# Mutating an antibody Fv against 2,3-diketo-5-methylthiopentyl-1-phosphate enolase

The target was a protein annotated as 2,3-diketo-5-methylthiopentyl-1-phosphate enolase, or possibly one domain of it. Its site combined nonpolar and aromatic side chains on strands and loops with a loop rich in glutamate.

Target sequence: MKVMNYIDVPPETIEEGARGVQIRWIITEEMGAKNFVMRHFEISPEGYTPLHSHDWEHEVFILNGNGIIVGDGAEKPFGQGDVIFVTGNELHQFKNSGDKTLSLLCLIPSKERCNL

Starting antibody Fv: VH: EVQLVESGGGLVQPGGSLRLSCAASGFTASSFSINWVRQAPGKGLEWVGEIGSRINLGTTHYAESVKGRFTISRDDSKNSLYLQMNSLKTEDTAVYYCARLGVILGGTRDPDSAESPWGQGTTVTVSS VL: DIVMTQTPLSLSVTPGQPASISCKSSQSLTYGDDYTFLNWVLQKPGQSPQRLIYEASNRDSGVPDRFSGSGSGTDFTLKISRVEAEDVGVYYCMQGYKGYTFGQGTKLEIK

The predicted pose of the binder on its target:
């Protein structure tokens, strides 16, 4: 088993389609996670993730901050402690609607599982 | 300077195989969705497929006309992409481009900073 | 599959005169008030394609202001206010809402 602090995973800036977004790939296939991957996101004020859709789902837990999820003709606000499920092929985008950093965990299927 | 350069085109018989390469420079290929687009002689542009950025798990999508025959892959250590073409048909004859199309599925609110490079193209001829 | 239909397929224009190209999609490319998944691409003779307009109306860097894009939903237009010799080539509209689809292309020539 492995225990580590997520802060020790170097963040990466998402360049395409995003503003003010840092991602950490904290539990991955390289660690032996065969079915799903855990990612940590930090979204600065005025920041947003890409507006897109794909054939796999997201399971999201909001750690800190406030935001809006945009998708398929609707906007829904969320805050700390909320959970969000995005189904496959659902258009979605996360926006920071507050004045502090929005942070969340996002679980997605592994690359191998997405191609099934 | 942001560039994409295709290579590997040539003459091949129907039913044969060919692998095209796309070398990226001036940017990290895995940070962007990269597309293959083709143009048959005297015809318009036709999208072939894409490989998604790392945040999208490098997931691939294909036009129906090539699905099952073509495979897109990426080698991060070489900052390069590949189009493996199998079971080639005469209608696959075209110039093949790799490109950042600049329209992500869903678009972006700040695309002014995003370049949309296209390579020079590489020619594939499928003929007996 | 979203079908993109361009009209006309060919234009012959006297230098200095305006040109207009229509692009119609089989499905709406507009999402809410904020996003339009329609680009215009130009392929000059002997060259690779290059993006001109993104999100229906935004000019790429270095594109002259005589080019303008407009439209929403399923109906889009590219206009050139004063055609110059360097504008010759084939113009494509392209959707990026669900997969990617190009229109047939509109060939612009100088008369």
């Amino acid at each position: 088993m492995k225990v580590m602090n997520y802060i020790d995973v170097p963040p990466e800036t998402i360049e395409e389609g995003a503003r003010g977004v840092q991602i950490r790939w904290i539990i991955t296939e390289e660690m032996g996670a065969k079915n799903f991957v855990m990612r940590h996101f930090e979204i600065s004020p005025e920041g947003y993730t890409p507006l897109h859709s794909h054939d796999w789902e997201h399971e999201v837990f909001i750690l800190n901050g406030n935001g809006i999820i945009v998708g398929d003709g609707a906007e829904k606000p969320f805050g700390q402690g909320d959970v969000i499920f995005v189904t496959g092929n659902e258009l979605h985008q996360f926006k920071n609607s507050g004045d502090k950093t929005l942070s969340l965990l996002c679980l997605i299927p592994s690359k191998e599982r997405c191609n099934l | 300077e942001v560039q994409l350069v295709e290579s590997g085109g040539g003459l091949v018989q129907p039913g044969g195989s060919l692998r095209l390469s796309c070398a990226a420079s001036g940017f990290t290929a895995s940070s962007f969705s990269i597309n293959w687009v083709r143009q048959a002689p005297g015809k318009g542009l036709e999208w072939v497929g894409e490989i998604g950025s790392r945040i999208n798990l490098g997931t691939t999508h294909y036009a129906e006309s090539v699905k099952g025959r073509f495979t897109i892959s990426r080698d991060d250590s070489k900052n390069s992409l590949y189009l493996q073409m199998n079971s080639l048909k005469t209608e696959d004859t075209a110039v093949y481009y790799c490109a950042r199309l600049g329209v992500i599925l869903g678009g972006t609110r700040d695309p002014d900073s995003a370049e949309s490079p296209w390579g020079q193209g590489t020619t594939v001829t499928v003929s007996s | 599959d979203i079908v993109m239909t361009q009209t006309p397929l060919s234009l012959s224009v006297t230098p200095g005169q305006p040109a207009s190209i229509s692009c119609k999609s089989s499905q709406s490319l507009t999402y809410g008030d904020d996003y339009t998944f329609l680009n215009w691409v130009l392929q000059k003779p002997g060259q690779s394609p290059q993006r001109l307009i993104y999100e229906a109306s935004n000019r790429d860097s270095g594109v002259p202001d005589r080019f303008s894009g407009s439209g929403s939903g399923t109906d889009f237009t590219l206009k050139i206010s004063r055609v110059e010799a360097e504008d010759v080539g084939v113009y494509y509209c392209m959707q990026g809402y669900k997969g990617y689809t190009f229109g047939q292309g509109t060939k612009l020539e100088i008369k």

Residues are numbered sequentially along each chain, not by an antibody scheme. Every structure and every effect on binding was computed, not measured.

In the starting model, CDR-H2 lay against target Ile14, Ile23, Trp25, Phe41 and Ile108 and formed a salt bridge with target Glu12. CDR-H1 met target Glu15 and Glu16, while CDR-H3 touched target Glu16, Gly17 and His52. Tyrosines of CDR-L1 covered the area around target Leu51, Gly73, Leu91 and Gln93. Each candidate was made from, and compared with, the working design, meaning the best one up to that point.

1. The first candidate changed heavy-chain threonine 108 to glutamine in CDR-H3, where the threonine had rested against target Gly17. It came out about level in the prediction and was not kept. The glutamine only grazed target Arg19, so one minor contact had probably been exchanged for another.

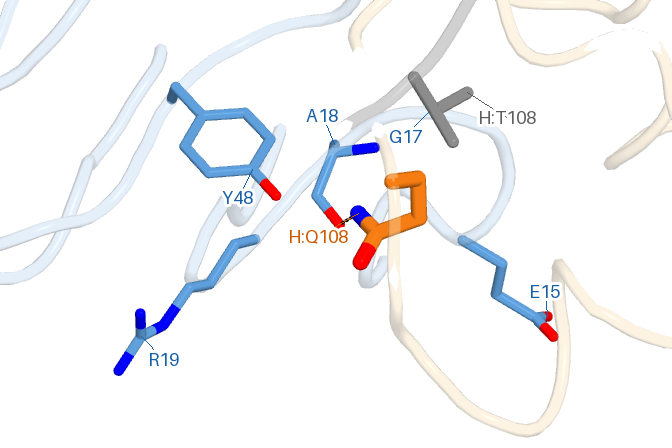
Heavy-chain threonine 108 (gray) to glutamine (orange), with target Glu15, Gly17, Ala18, Arg19 and Tyr48 in blue. Here and below, any dashes link polar atoms that lie close in one sampled model; the discussion ignores those that don't recur across predictions.

2. Heavy-chain serine 31 to threonine in CDR-H1 was paired with heavy-chain glycine 107 to alanine in CDR-H3. The serine had brushed target Glu15 and Glu16, and the glycine had no consistent target contact. The pair came out behind in the prediction and was dropped. Contacts at both positions were unchanged and did not explain the loss.

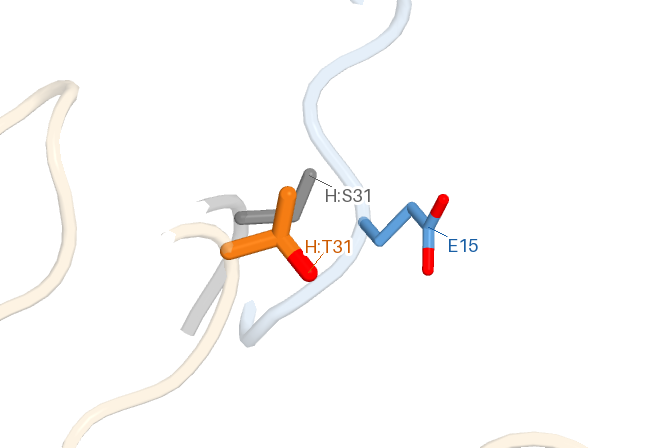
Heavy-chain serine 31 to threonine, beside target Glu15.

3. This candidate combined heavy-chain asparagine 56 to phenylalanine in CDR-H2 with light-chain tyrosine 35 to threonine in CDR-L1. The asparagine had lightly touched target His52, His54 and Trp56, while the tyrosine lay on target Leu51 and hydrogen-bonded to target Gln93. The prediction put it about level, and the working design stood. The phenylalanine settled against target Pro50, His52 and His54, but the short threonine made no lasting contact. Elsewhere, heavy-chain Ser33 gained a hydrogen bond to target Glu16, and light-chain Asp33 a salt bridge to target Lys95. Gains and losses may have cancelled.

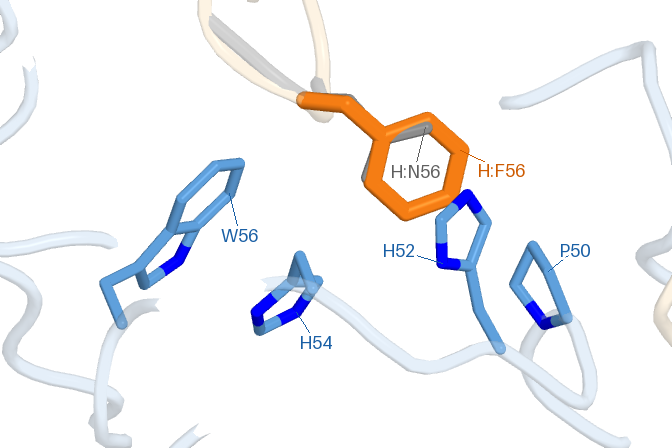
Heavy-chain asparagine 56 to phenylalanine, with target Pro50, His52, His54 and Trp56.

4. Heavy-chain phenylalanine 32 to valine in CDR-H1 came with light-chain tyrosine 35 to serine. The phenylalanine had lain against target Glu15 and Glu16, and the tyrosine had engaged target Leu51 and Gln93. The candidate came out far behind in the prediction and was discarded. The Fv could not be placed reliably on the target, so its new contacts were unknown. Removing an aromatic ring from each chain may have cost too much contact surface.

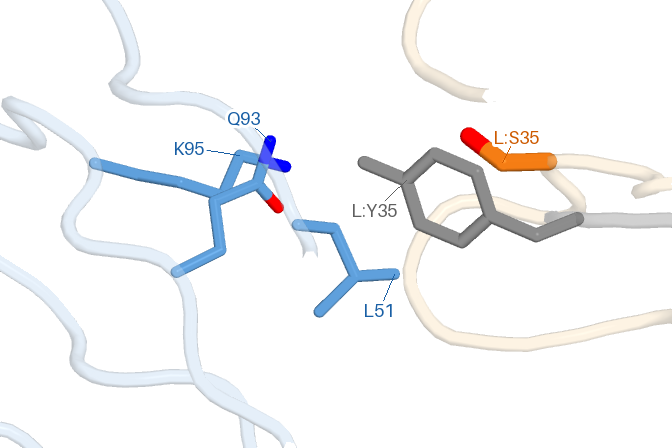
Light-chain tyrosine 35 to serine, with target Leu51, Gln93 and Lys95.

5. The next mutations were heavy-chain asparagine 56 to threonine and, in CDR-H3, heavy-chain leucine 105 to glutamine. The asparagine had skimmed target His52, His54 and Trp56, and the leucine had pressed on target His52. With the prediction about even, neither was retained. The threonine grazed target His52 and Trp56, and the glutamine lay against target Leu51, apparently replacing the old contacts with others of similar worth.

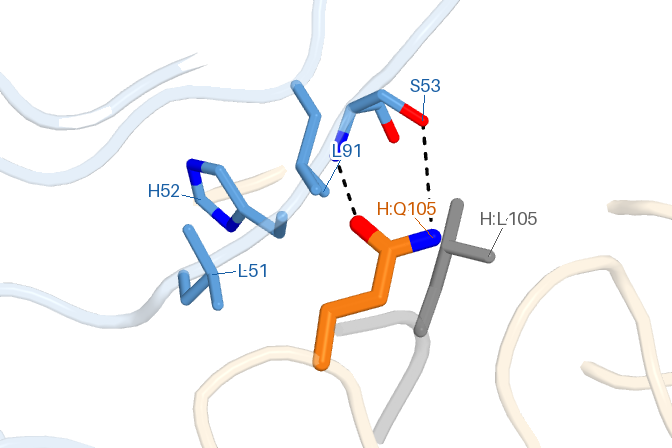
Heavy-chain leucine 105 to glutamine, with target Leu51, His52, Ser53 and Leu91.

6. Heavy-chain isoleucine 55 to glutamine and heavy-chain asparagine 56 to isoleucine altered neighbors in CDR-H2. The original isoleucine had nestled against target Ile14, Ile23 and Phe41, with a backbone hydrogen bond to target Arg39, whereas the asparagine only brushed target His52, His54 and Trp56. The candidate finished about level in the prediction and was set aside. The glutamine retained only target Ile14 and the backbone bond, while the new isoleucine met target His54 and Trp56. Heavy-chain Ser33 also gained a hydrogen bond to target Glu16. These additions may have offset the lost nonpolar contact.

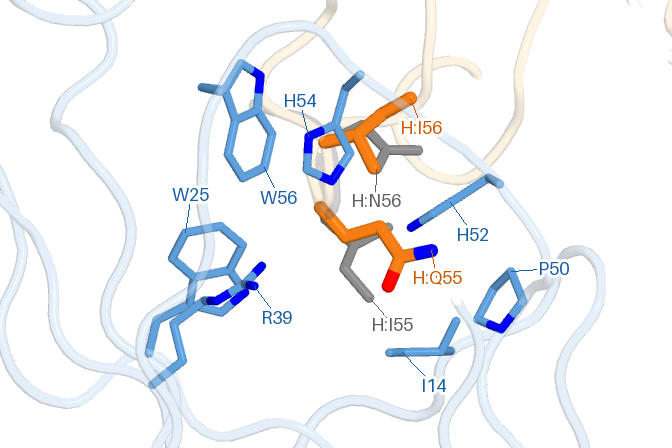
Heavy-chain isoleucine 55 to glutamine and asparagine 56 to isoleucine, with target Ile14, Arg39, His54 and Trp56.

7. Heavy-chain isoleucine 55 to leucine was tried alone, replacing the side chain that touched target Ile14, Ile23 and Phe41. It came out ahead in the prediction and became the working design. The leucine kept target Ile14, Phe41 and the backbone bond to target Arg39, but exchanged target Ile23 for Pro50. Leucine has the same size as isoleucine and branches one carbon farther from the backbone, so the gain probably reflected a better fit to this nonpolar surface.

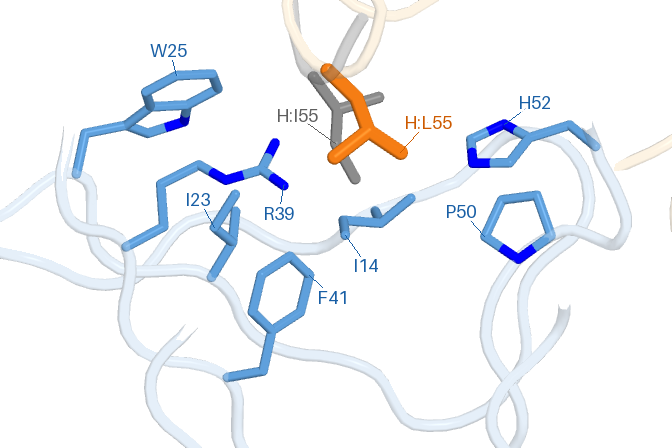
Heavy-chain isoleucine 55 to leucine, with target Ile14, Ile23, Arg39, Phe41 and Pro50.

8. Heavy-chain serine 33 to glutamate changed a CDR-H1 residue whose backbone hydrogen-bonded to target Glu16. The prediction placed it behind, and serine stayed. The backbone bond survived, which pointed to the side chain. A new negative charge was probably unwelcome beside the target's acidic loop.

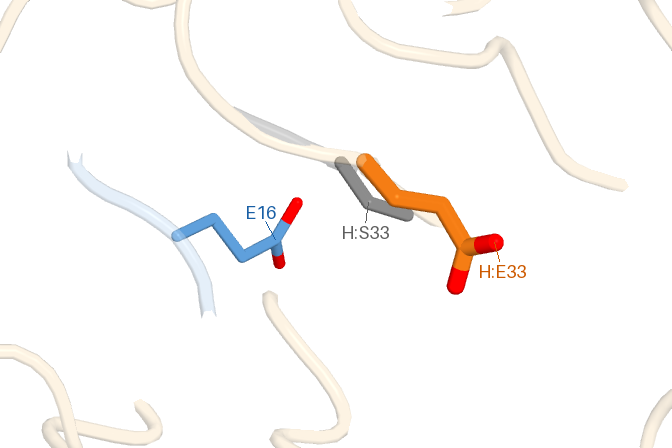
Heavy-chain serine 33 to glutamate, beside target Glu16.

9. Heavy-chain arginine 54 to methionine in CDR-H2 accompanied a reversion, heavy-chain leucine 55 to isoleucine. The arginine had formed a salt bridge with target Glu12 and leaned on target Trp25, while the leucine touched target Ile14, Phe41 and Pro50. This candidate fell behind in the prediction and was dropped. Methionine lost the salt bridge and scarcely reached the tryptophan. Isoleucine kept the backbone bond but lost target Pro50, and light-chain Tyr97 gained contact with target Leu91. The missing charge may have mattered, although the reversion alone could have explained the result.

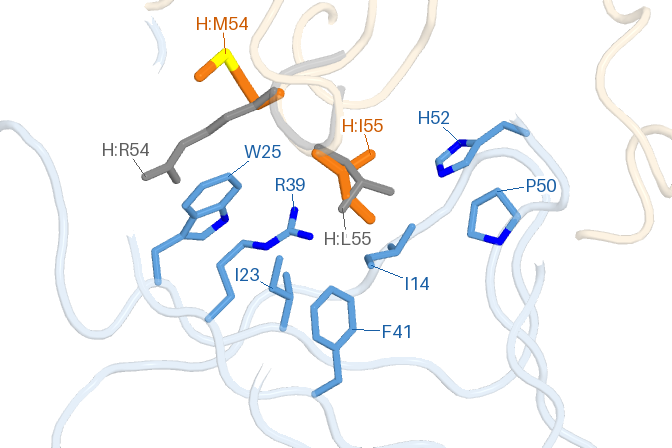
Heavy-chain arginine 54 to methionine and leucine 55 to isoleucine, with target Ile14, Trp25, Phe41 and Pro50.

10. Heavy-chain arginine 54 to lysine was combined with light-chain glycine 32 to leucine in CDR-L1. The arginine had engaged target Glu12 and Trp25, and the glycine had no regular partner on the target. The pair came out ahead in the prediction, and both mutations joined heavy-chain Leu55 in the working design. Lysine, also a positive charge on a long hydrocarbon stem, preserved the salt bridge and the tryptophan contact. The new leucine rested on target Gly73. Either the added surface or the fit of the lysine could have supplied the gain.

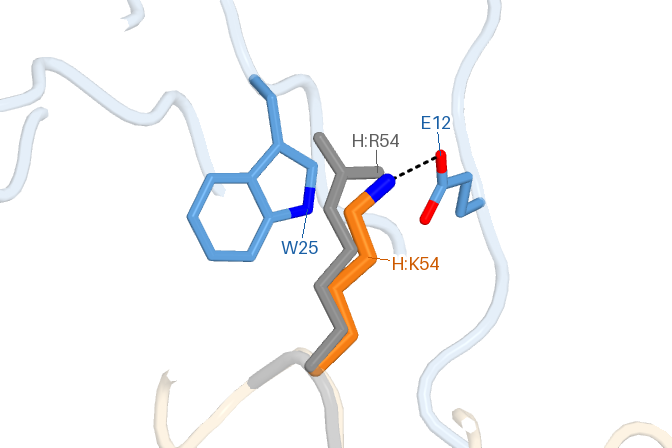
Heavy-chain arginine 54 to lysine, with target Glu12 and Trp25.

11. Heavy-chain serine 31 to proline and heavy-chain phenylalanine 32 to leucine were made together. Both old residues had touched target Glu15 and Glu16, the serine only faintly. In the prediction the candidate landed far behind, and it was not kept. Proline made the same faint contacts, while leucine held target Glu16 but lost Glu15. Target Glu16 also gained a hydrogen bond from heavy-chain Ser33 and a salt bridge from heavy-chain Arg100. Loss of the broad ring, proline's restriction of the backbone, or both may have outweighed those bonds.

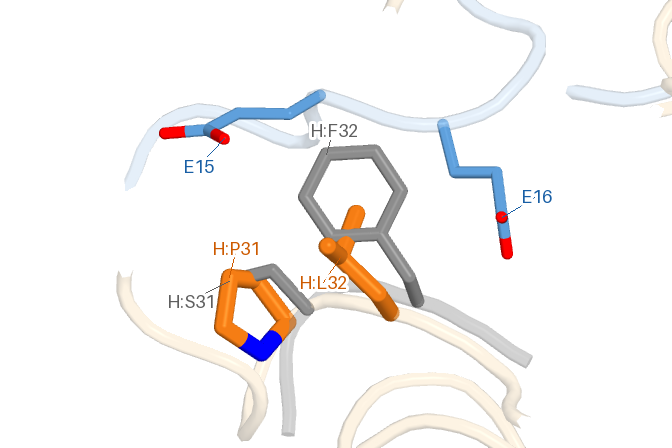
Heavy-chain serine 31 to proline and phenylalanine 32 to leucine, with target Glu15 and Glu16.

12. This candidate carried heavy-chain lysine 54 to leucine and heavy-chain leucine 105 to isoleucine. The lysine had paired with target Glu12 and lain on target Trp25, while heavy-chain Leu105 by now only grazed target Gly17 and Leu51. It came out behind in the prediction and was discarded. The new leucine made no salt bridge and hardly met the tryptophan. The isoleucine settled on target Leu51, but light-chain Tyr35 lost its hydrogen bond to target Gln93. Removing the positive charge was again a plausible cause, though not tested alone.

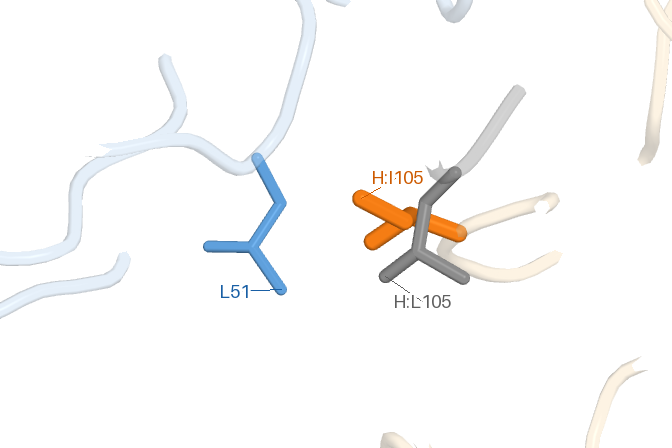
Heavy-chain leucine 105 to isoleucine, beside target Leu51.

13. Heavy-chain isoleucine 104 to methionine altered a CDR-H3 residue that had touched target Glu16 at the start but had no persistent contact in the working design. The predicted result was roughly a tie, and isoleucine remained. Methionine did not engage the target either, which probably explained the lack of effect.

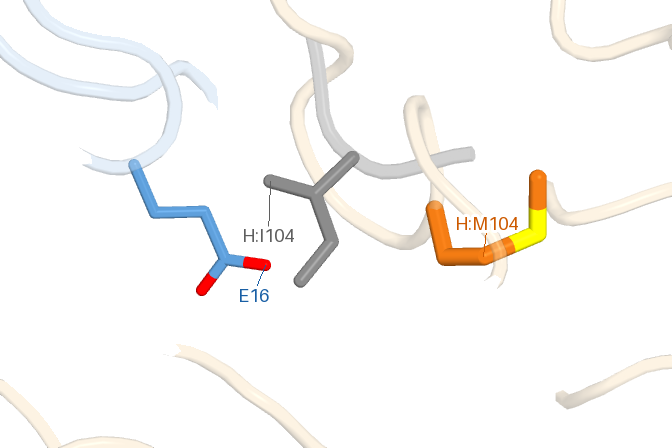
Heavy-chain isoleucine 104 to methionine, with target Glu16.

14. Heavy-chain threonine 59 to tyrosine enlarged a CDR-H2 residue that rested on target Trp56. The prediction put the candidate behind, so threonine was retained. The tyrosine kept that contact, reached target Lys111 and Cys114, and hydrogen-bonded to the backbone of target Pro109 and Ser110. These richer contacts did not explain the outcome.

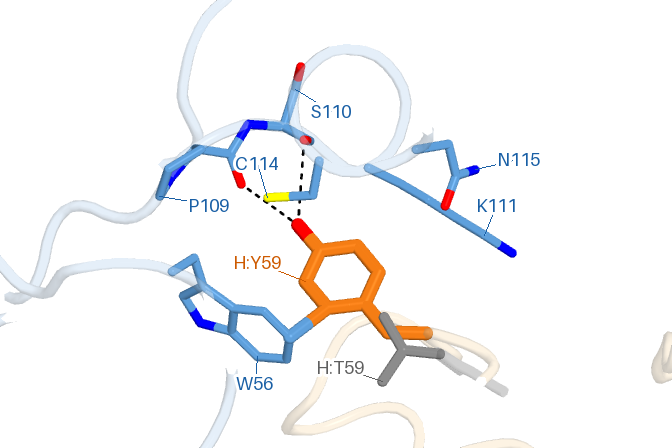
Heavy-chain threonine 59 to tyrosine, with target Trp56, Pro109, Ser110, Lys111 and Cys114.

15. Heavy-chain phenylalanine 32 to histidine was paired with heavy-chain leucine 55 to tyrosine. The phenylalanine had covered target Glu15 and Glu16, and the leucine now touched target Ile14, Phe41, Pro50 and His52. The candidate came out far behind in the prediction and was dropped. Histidine hydrogen-bonded to target Glu15 and stayed against Glu16. Tyrosine kept target Ile14 and the backbone bond to target Arg39, but left the leucine's other partners for target Ile23, Trp25 and a hydrogen bond to Glu12. Heavy-chain Lys54 lost target Trp25 and heavy-chain Thr59 lost target Trp56, although heavy-chain Leu105 regained target His52. The bulky tyrosine may have displaced its neighbors, and the more polar histidine may also have contributed.

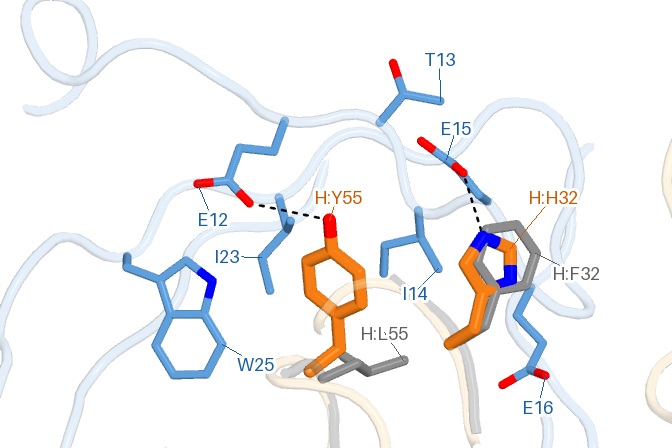
Heavy-chain phenylalanine 32 to histidine and leucine 55 to tyrosine, with target Glu12, Ile14, Glu15, Glu16, Ile23 and Trp25.

Candidate 10 was the best design overall and came out ahead of the starting Fv in the prediction. It carried heavy-chain arginine 54 to lysine, heavy-chain isoleucine 55 to leucine and light-chain glycine 32 to leucine. Its interface was modelled with moderate confidence.

Final sequence: VH: EVQLVESGGGLVQPGGSLRLSCAASGFTASSFSINWVRQAPGKGLEWVGEIGSKLNLGTTHYAESVKGRFTISRDDSKNSLYLQMNSLKTEDTAVYYCARLGVILGGTRDPDSAESPWGQGTTVTVSS VL: DIVMTQTPLSLSVTPGQPASISCKSSQSLTYLDDYTFLNWVLQKPGQSPQRLIYEASNRDSGVPDRFSGSGSGTDFTLKISRVEAEDVGVYYCMQGYKGYTFGQGTKLEIK

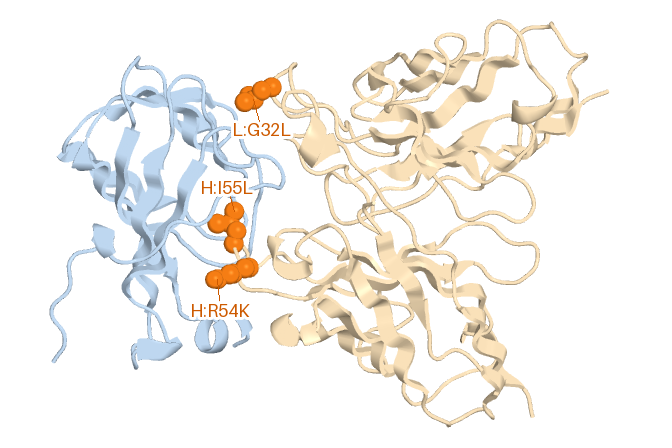
The whole final complex, with the target pale blue, the Fv pale orange and the side chains that differ from the start as orange spheres.

Against this target, the predictions favored a closely fitted CDR-H2. The clearest preference was for leucine at heavy-chain position 55, lying against target Ile14, Phe41, Pro50 and His52 with its backbone bonded to target Arg39. Heavy-chain position 54 appeared to need a long, positive side chain spanning target Trp25 and Glu12. Heavy-chain Asn56, Leu57 and Thr59 completed this surface around target Trp56.

The predictions also favored keeping heavy-chain Phe32 and Ser33 against the acidic loop. Every candidate lacking that phenylalanine fell far behind, though each carried a second mutation. Light-chain Tyr31, Tyr35 and Tyr97 covered target Leu51 and Leu91, and light-chain Leu32 added a possibly useful contact with target Gly73. Heavy-chain positions 56, 104, 105 and 108 seemed more tolerant of change.

The changes to avoid, as far as the predictions showed, were glutamate at heavy-chain position 33 and tyrosine at 59, and less certainly an uncharged residue at 54 or a large ring at 55. Preserving charge and refining shape fared well, whereas extra contacts alone did not assure stronger predicted binding.